# Side-chain swaps in a nanobody against an actinomycete divalent cation tolerance protein

Target, the divalent cation tolerance protein: MTHVVVITTTATADAAADLGRAAVTRGLAACAQLVGPIRSIYRWEGAVQDDTEHQCWLKTTLEQVEPLTAFITEHHDYDVPEVIALPVVGGSPAYLDWVSAAVR

Starting nanobody (VHH): QVQLQESGGGLVQPGGSLRLSCAASGLSIKYATMSWYRQAPGKERELVATTRGGTTNIQYADSVKGRFTISRDNAKNTVSLQMNSLKPEDTAVYYCNLFLRFHPRYREYWGQGTQVTVSS

Predicted structure:
């Protein structure tokens, strides 16, 4: 079983919480952890920006990455949102087993 | 340069139909939120219908549900509004809107509008 952290970034803490709550409620993720505020440094229209954003970190399995990405894209306030998956290369066995059991 | 060009407006009798089209140039609509707004004389501009690119999200104002259908053709870079069972209350200038948000930053563009007049 491959475990994954899916990260998505939002403009507000409430938006991150709403996505996280919905993902957990639907069994797309076992846990949603809200991270922020963060500072996002990026180029936009020829200038480097320094904006405040917020993240939702979702603990799930590889099988859920595709439906979770689709769900987040559908409900995200951004048209082109950050939704990326990072592999969990190890961890506490009891926690990872719980993640597998908690998703659909 | 991004441009939105509406077409398909005109004069129609109550109960009739019109199909509006919005052609975008200078930017792909594939991931953009495309919307139709309308503004009647003496009233504020109001959202009529919206379709979010890359998703199945479509929303309609309550006043047009069941009568209007928004659709997009990403290959032709166009969005359309099929308006059926038209009422005098639908008389307005209809505007196409393109909205595209990546981060807290966004791009937004408006068309020049097309007049729809529903009268006996």

Residues are numbered sequentially along each chain, not by an antibody scheme. All structures and outcomes are computed, and none has been checked by experiment.

The site is acidic, with several aromatic residues. The binder's CDR3 lies across target strand residues Y42, W44, Q49, D51 and E53 and reaches E45. CDR1, CDR2 and the start of CDR3 meet the target's H76–V80 loop, and CDR2 also contacts helix residues T73 and E74. Each variant is built on and compared with the reference, the best design up to that point.

## 1. R52→I and P104→H

The variant with R52→I in CDR2 and P104→H in CDR3 ranks worse. Isoleucine loses arginine's salt bridge to target D79 and its hydrogen bonds to the H76 and Y78 backbone. H104 trades proline's contact with target E53 for one with A11 and a hydrogen bond to the T52 backbone. Losing arginine is the likelier cost, though neither swap is isolated.

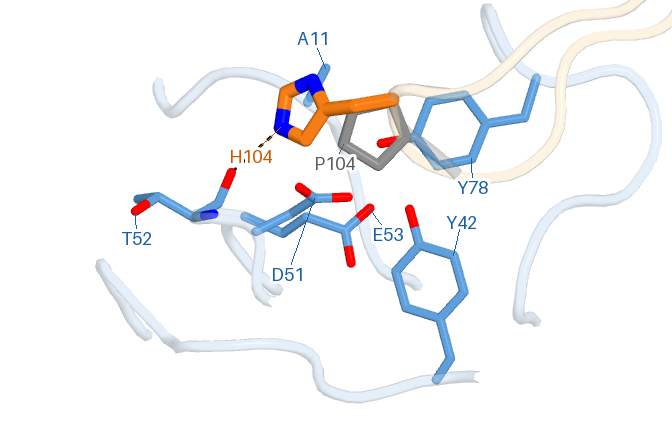
P104→H near target A11, D51, T52 and E53, with the old side chain gray, the new one orange and target residues blue. The close-ups each come from a single predicted structure, whose polar contacts are dashed; some don't hold up in repeat predictions, and the text doesn't count them.

## 2. H103→R

Predicted affinity rises with H103→R in CDR3, and this variant becomes the reference. Histidine rests against target Y42 and hydrogen-bonds to E53. Arginine keeps the Y42 contact, reaches Y78 and forms salt bridges with E53 and E82. A long, positively charged side chain appears to suit this mix of rings and carboxylates.

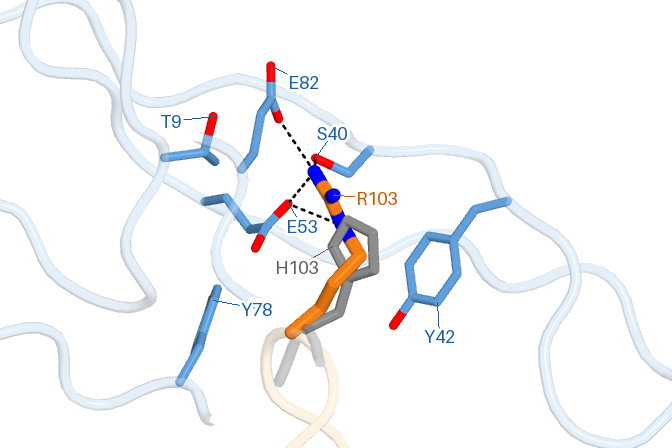
H103→R among target Y42, E53, Y78 and E82.

## 3. Y31→L

Y31→L in CDR1 gives a poorer predicted binder. Tyrosine and leucine both only graze target D79 and V80, so the contacts do not explain the decline.

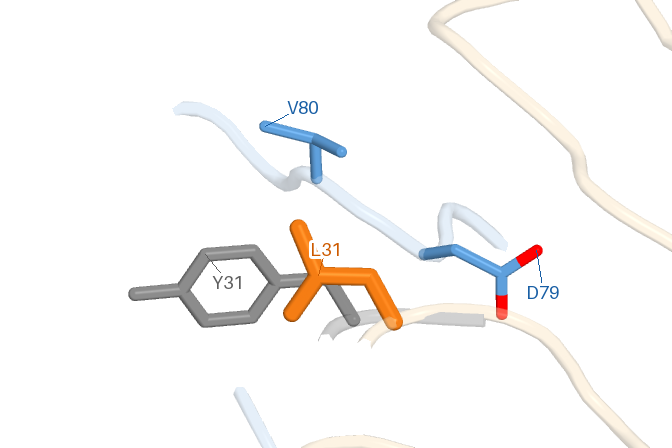
Y31→L beside target D79 and V80.

## 4. P104→N

The CDR3 swap P104→N outperforms the reference in silico and is carried forward. Proline sits against target D51 and E53, whereas asparagine only brushes them. However, binder R105 and R107 regain contacts with target Y42 and W44, respectively, that lapsed in variant 2. Removing the rigid proline may let the loop settle more favorably.

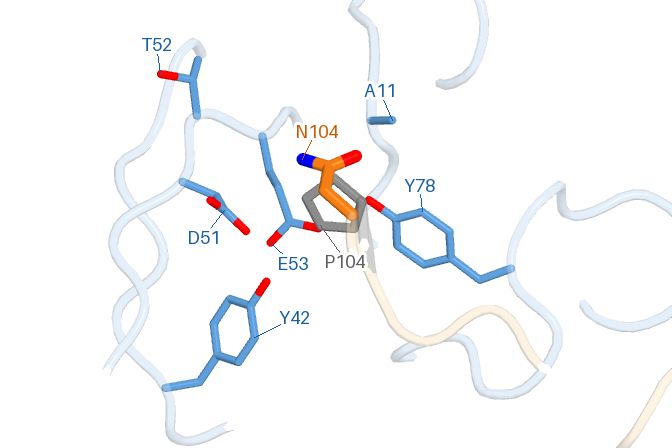
P104→N near target A11, D51 and E53.

## 5. N104→R

With N104→R, predicted affinity is about unchanged, and asparagine stays. Arginine lies more closely against target A11, D51 and E53 and hydrogen-bonds to the T52 backbone. These added contacts bring no evident gain, consistent with position 104 mattering mainly for loop shape.

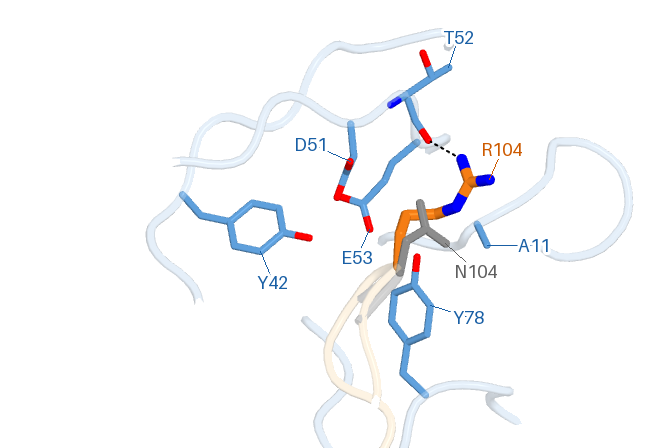
N104→R near target A11, D51, T52 and E53.

## 6. R52→S and T56→V

Together, the CDR2 swaps R52→S and T56→V have a negative predicted effect. Serine is too short to replace arginine's bonds to the target's H76–D79 stretch. Valine lacks threonine's hydroxyl, and the hydrogen bonds to target E74 disappear. Either loss could account for the result.

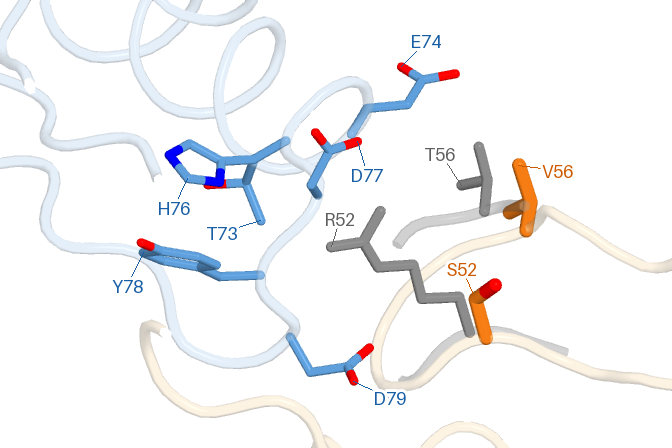
R52→S and T56→V opposite target E74, H76, Y78 and D79.

## 7. L100→H and N104→T

Combining L100→H and N104→T in CDR3 lowers predicted affinity. Histidine loosens leucine's contact with target D79, while threonine meets A11 and E53 and hydrogen-bonds to D51. Binder R101 loses its backbone hydrogen bond to target V80, and binder R105 no longer rests on Y42. The loop may have shifted, but the cause cannot be assigned to one swap.

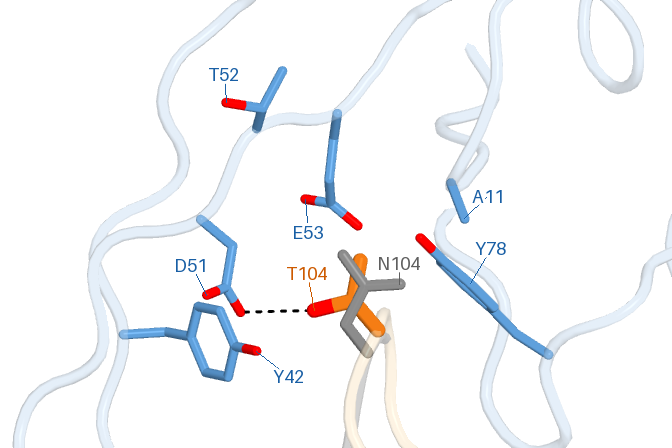
N104→T near target A11, D51 and E53.

## 8. F102→Y

F102→Y in CDR3 ranks about level with the reference and is not kept. The ring stays against target W44 and V80 but loses Y42. The added hydroxyl finds no target partner, and either ring seems adequate on this nonpolar patch.

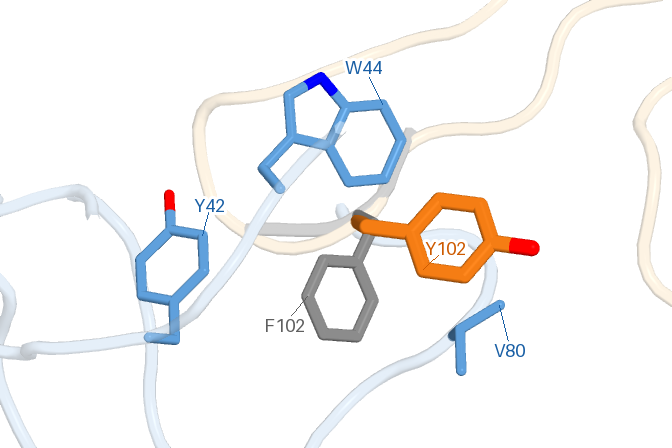
F102→Y beside target Y42, W44 and V80.

## 9. Y31→L

Y31→L, now on the reference carrying R103 and N104, again underperforms in silico. Contact with target D79 and V80 is marginal before and after, leaving the result unexplained.

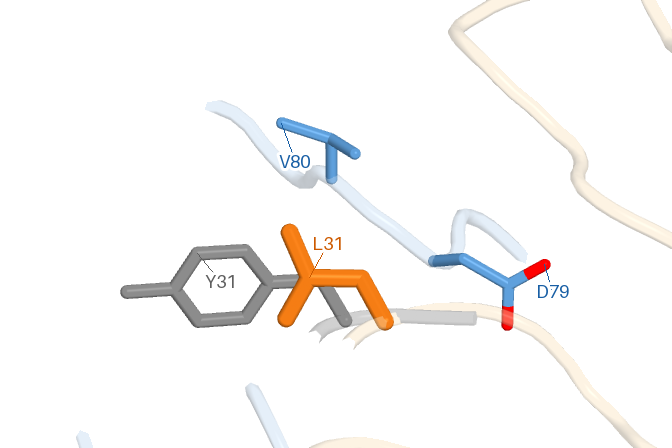
Y31→L next to target D79 and V80.

## 10. R52→H and R101→N

The variant pairing R52→H in CDR2 with R101→N in CDR3 ranks far worse. Its placement on the target is too uncertain for contacts to be read. In the reference, both arginines engage the target loop around Y78 and D79, so removing them together plausibly undermines the main anchor.

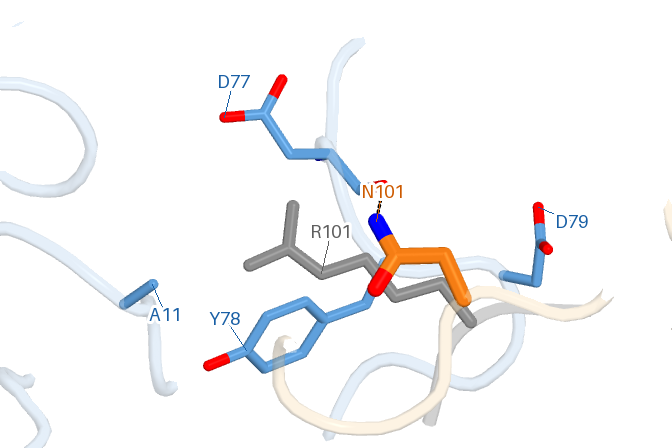
R101→N near target D77, Y78 and D79.

## 11. R52→Y

R52→Y alone yields a poorer predicted binder. Tyrosine makes no lasting contact with the target, so the D79 salt bridge and the hydrogen bonds to the H76 and Y78 backbone are lost. This isolates the value of R52, probably its ability to supply a positive charge and hydrogen-bond donors together. Isoleucine, serine and histidine cannot reproduce that arrangement either.

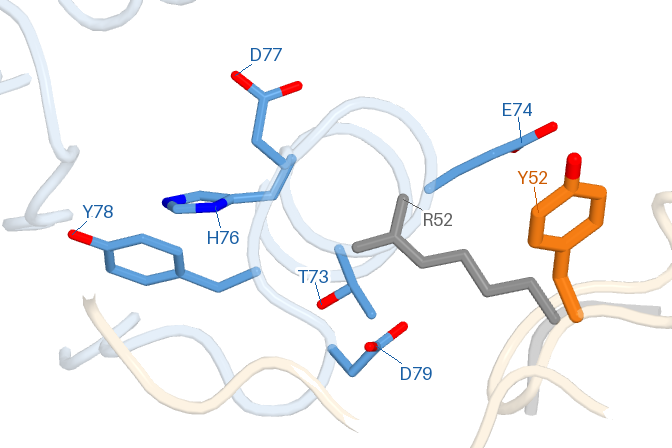
R52→Y facing target H76, Y78 and D79.

## 12. Y31→N

The predicted effect of Y31→N is neutral, and tyrosine is retained. Asparagine settles against target V80. Binder N57 gains a hydrogen bond to the target E74 backbone, while binder R101 loses its bond to V80. Position 31 evidently does not need a ring, though why it tolerates asparagine better than leucine is unclear.

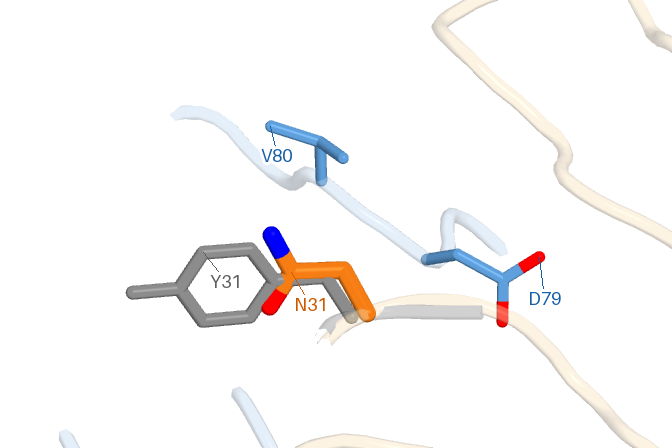
Y31→N beside target D79 and V80.

## 13. Y31→M and R101→E

Predicted affinity falls sharply with Y31→M and R101→E. Methionine stays as peripheral as tyrosine, and glutamate preserves the contact with target Y78 and the backbone hydrogen bonds to D79 and V80. The contacts therefore do not explain the drop. Repulsion between E101 and target D77 and D79 is a reasonable inference, although methionine may contribute.

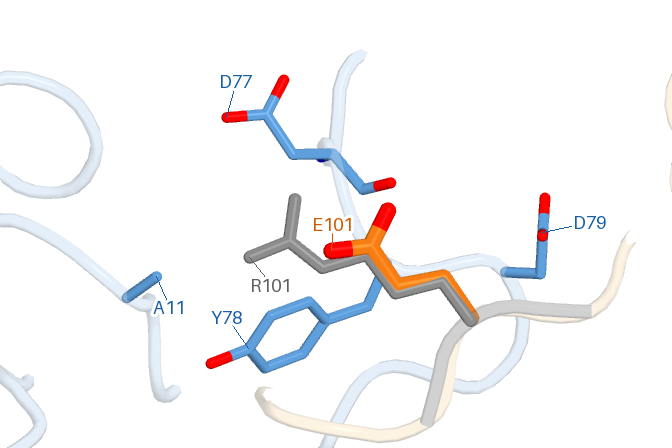
R101→E near target D77, Y78 and D79.

## 14. R101→N

On its own, R101→N ranks worse. Asparagine keeps the contacts with target Y78 and D79 and adds a hydrogen bond to the D77 backbone, but loses the bond to V80. Binder R103 also gives up its salt bridge to target E82 while gaining a hydrogen bond to S40. With variant 13, this suggests that positive charge at 101 helps even without a salt bridge of its own.

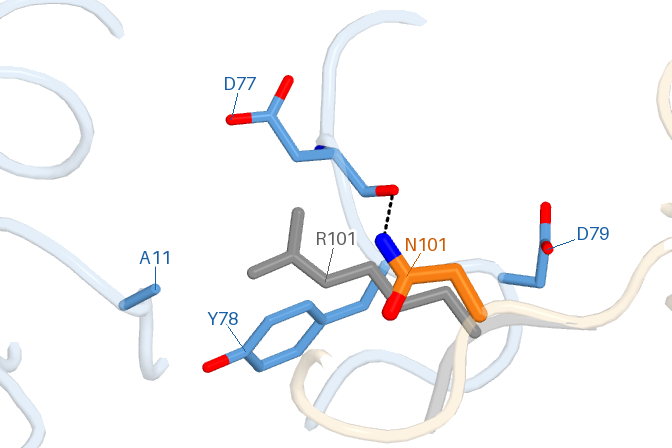
R101→N alongside target D77, Y78 and D79.

## 15. L100→A

L100→A leaves predicted affinity essentially as it is, and the reference stands. Alanine retains only faint contact with target D79. Leucine's bulk probably contributes little against a charged partner.

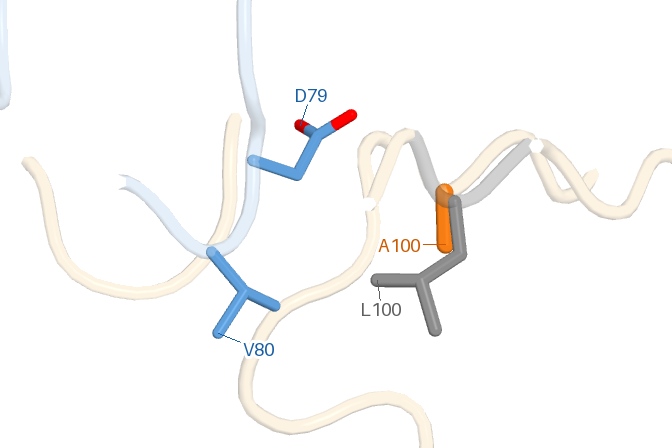
L100→A beside target D79 and V80.

## 16. Y106→L

The CDR3 swap Y106→L underperforms in silico. Tyrosine only skims target W44, and leucine has no persistent target contact. Binder R101 also loses its backbone hydrogen bond to target V80, but so it does in the neutral variant 12. The ring may instead support the loop's shape.

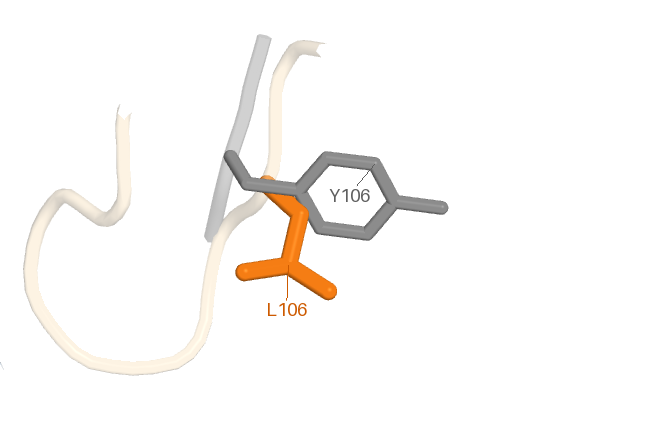
Y106→L, with no target residue close enough to be drawn.

## 17. R103→H and R107→A

R103→H with R107→A, both in CDR3, makes a poorer predicted binder. Histidine gives up the salt bridges to target E53 and E82 and the contact with Y78. Alanine loses the salt bridge to target E45 and most contact with W44. Variant 2 suggests that reverting position 103 is costly, while the share due to alanine is unknown.

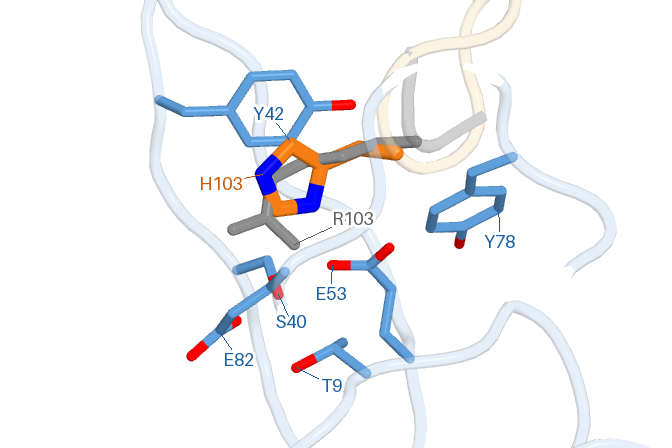
R103→H among target Y42, E53, Y78 and E82.

## 18. T33→R and R107→L

The predicted effect of T33→R in CDR1 with R107→L in CDR3 is positive, and both enter the reference. R33 replaces threonine's hydrogen bond to target D79 with a salt bridge and also bonds to the D77 backbone. L107 forfeits the salt bridge to target E45 but keeps a nonpolar surface against W44.

Elsewhere, binder N57 gains a hydrogen bond to the target E74 backbone, while binder L100 and R101 lose contacts with D79 and V80, respectively. Added positive charge at the acidic loop is a plausible source of the gain, but neither swap is tested alone.

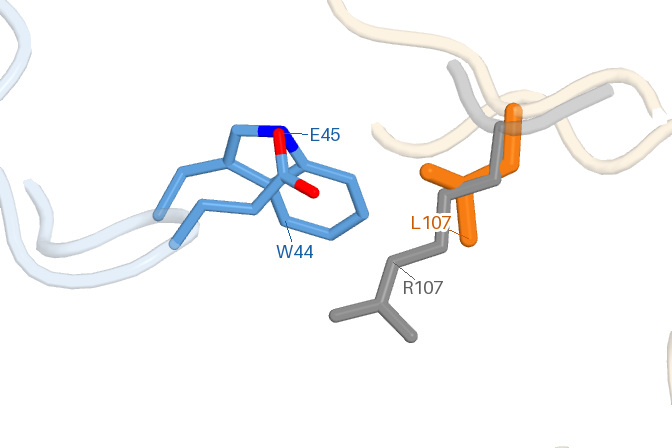
R107→L beside target W44 and E45.

## 19. R105→P

R105→P in CDR3 performs on a par with the reference in silico and is not adopted. Proline keeps only the contact with target W44, dropping the hydrogen bonds to Y42 and Q49 and the salt bridge to D51. The contacts do not explain why this costs so little.

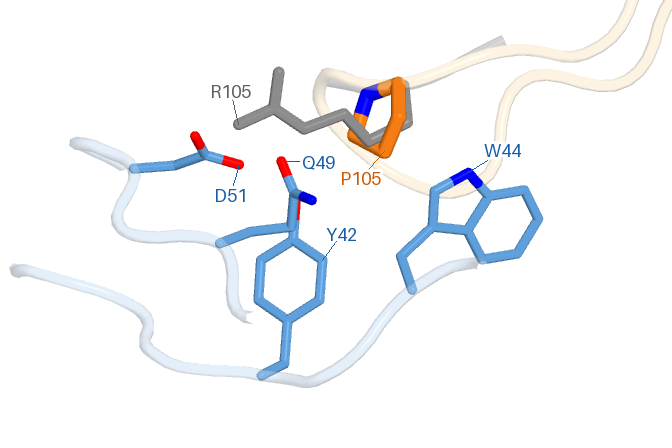
R105→P near target Y42, W44, Q49 and D51.

## What the predictions favor

The best design is variant 18, carrying T33→R, H103→R, P104→N and R107→L. It ranks far better than the start, and its predicted interface is moderately confident.

Final sequence: QVQLQESGGGLVQPGGSLRLSCAASGLSIKYARMSWYRQAPGKERELVATTRGGTTNIQYADSVKGRFTISRDNAKNTVSLQMNSLKPEDTAVYYCNLFLRFRNRYLEYWGQGTQVTVSS

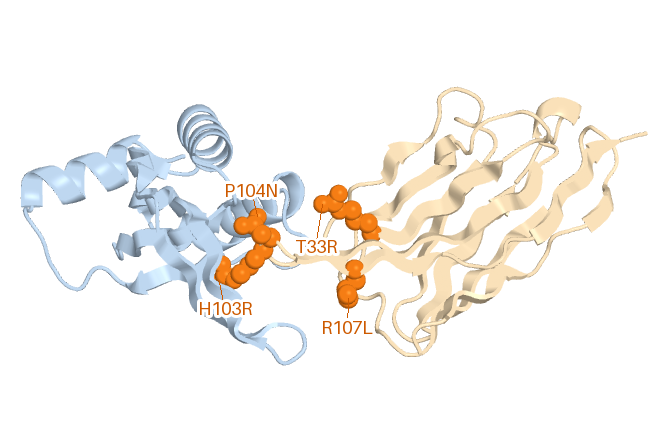
The final complex, with the target pale blue, the binder pale orange and side chains that differ from the start as orange spheres.

The predictions favor arginine facing the target's acidic residues. Binder R52 and R101 hold the loop around target D79, and binder R103 spans target E53 and E82 while resting against Y42 and Y78. R33 adds to the D79 contact, though its support comes only from a paired swap. Binder T55, T56 and N57 line the target helix at T73 and E74.

Target W44 and V80 accept phenylalanine or tyrosine at binder position 102, and leucine at 107 is compatible with W44. Asparagine is favored over proline at 104, with arginine about equal. Positions 100 and 105 tolerate alanine and proline, respectively, so visible contacts alone do not establish importance.

The changes to avoid are replacing arginine at 52, 101 or 103, placing leucine at 31 or 106, and probably adding negative charge near the target's acidic loop.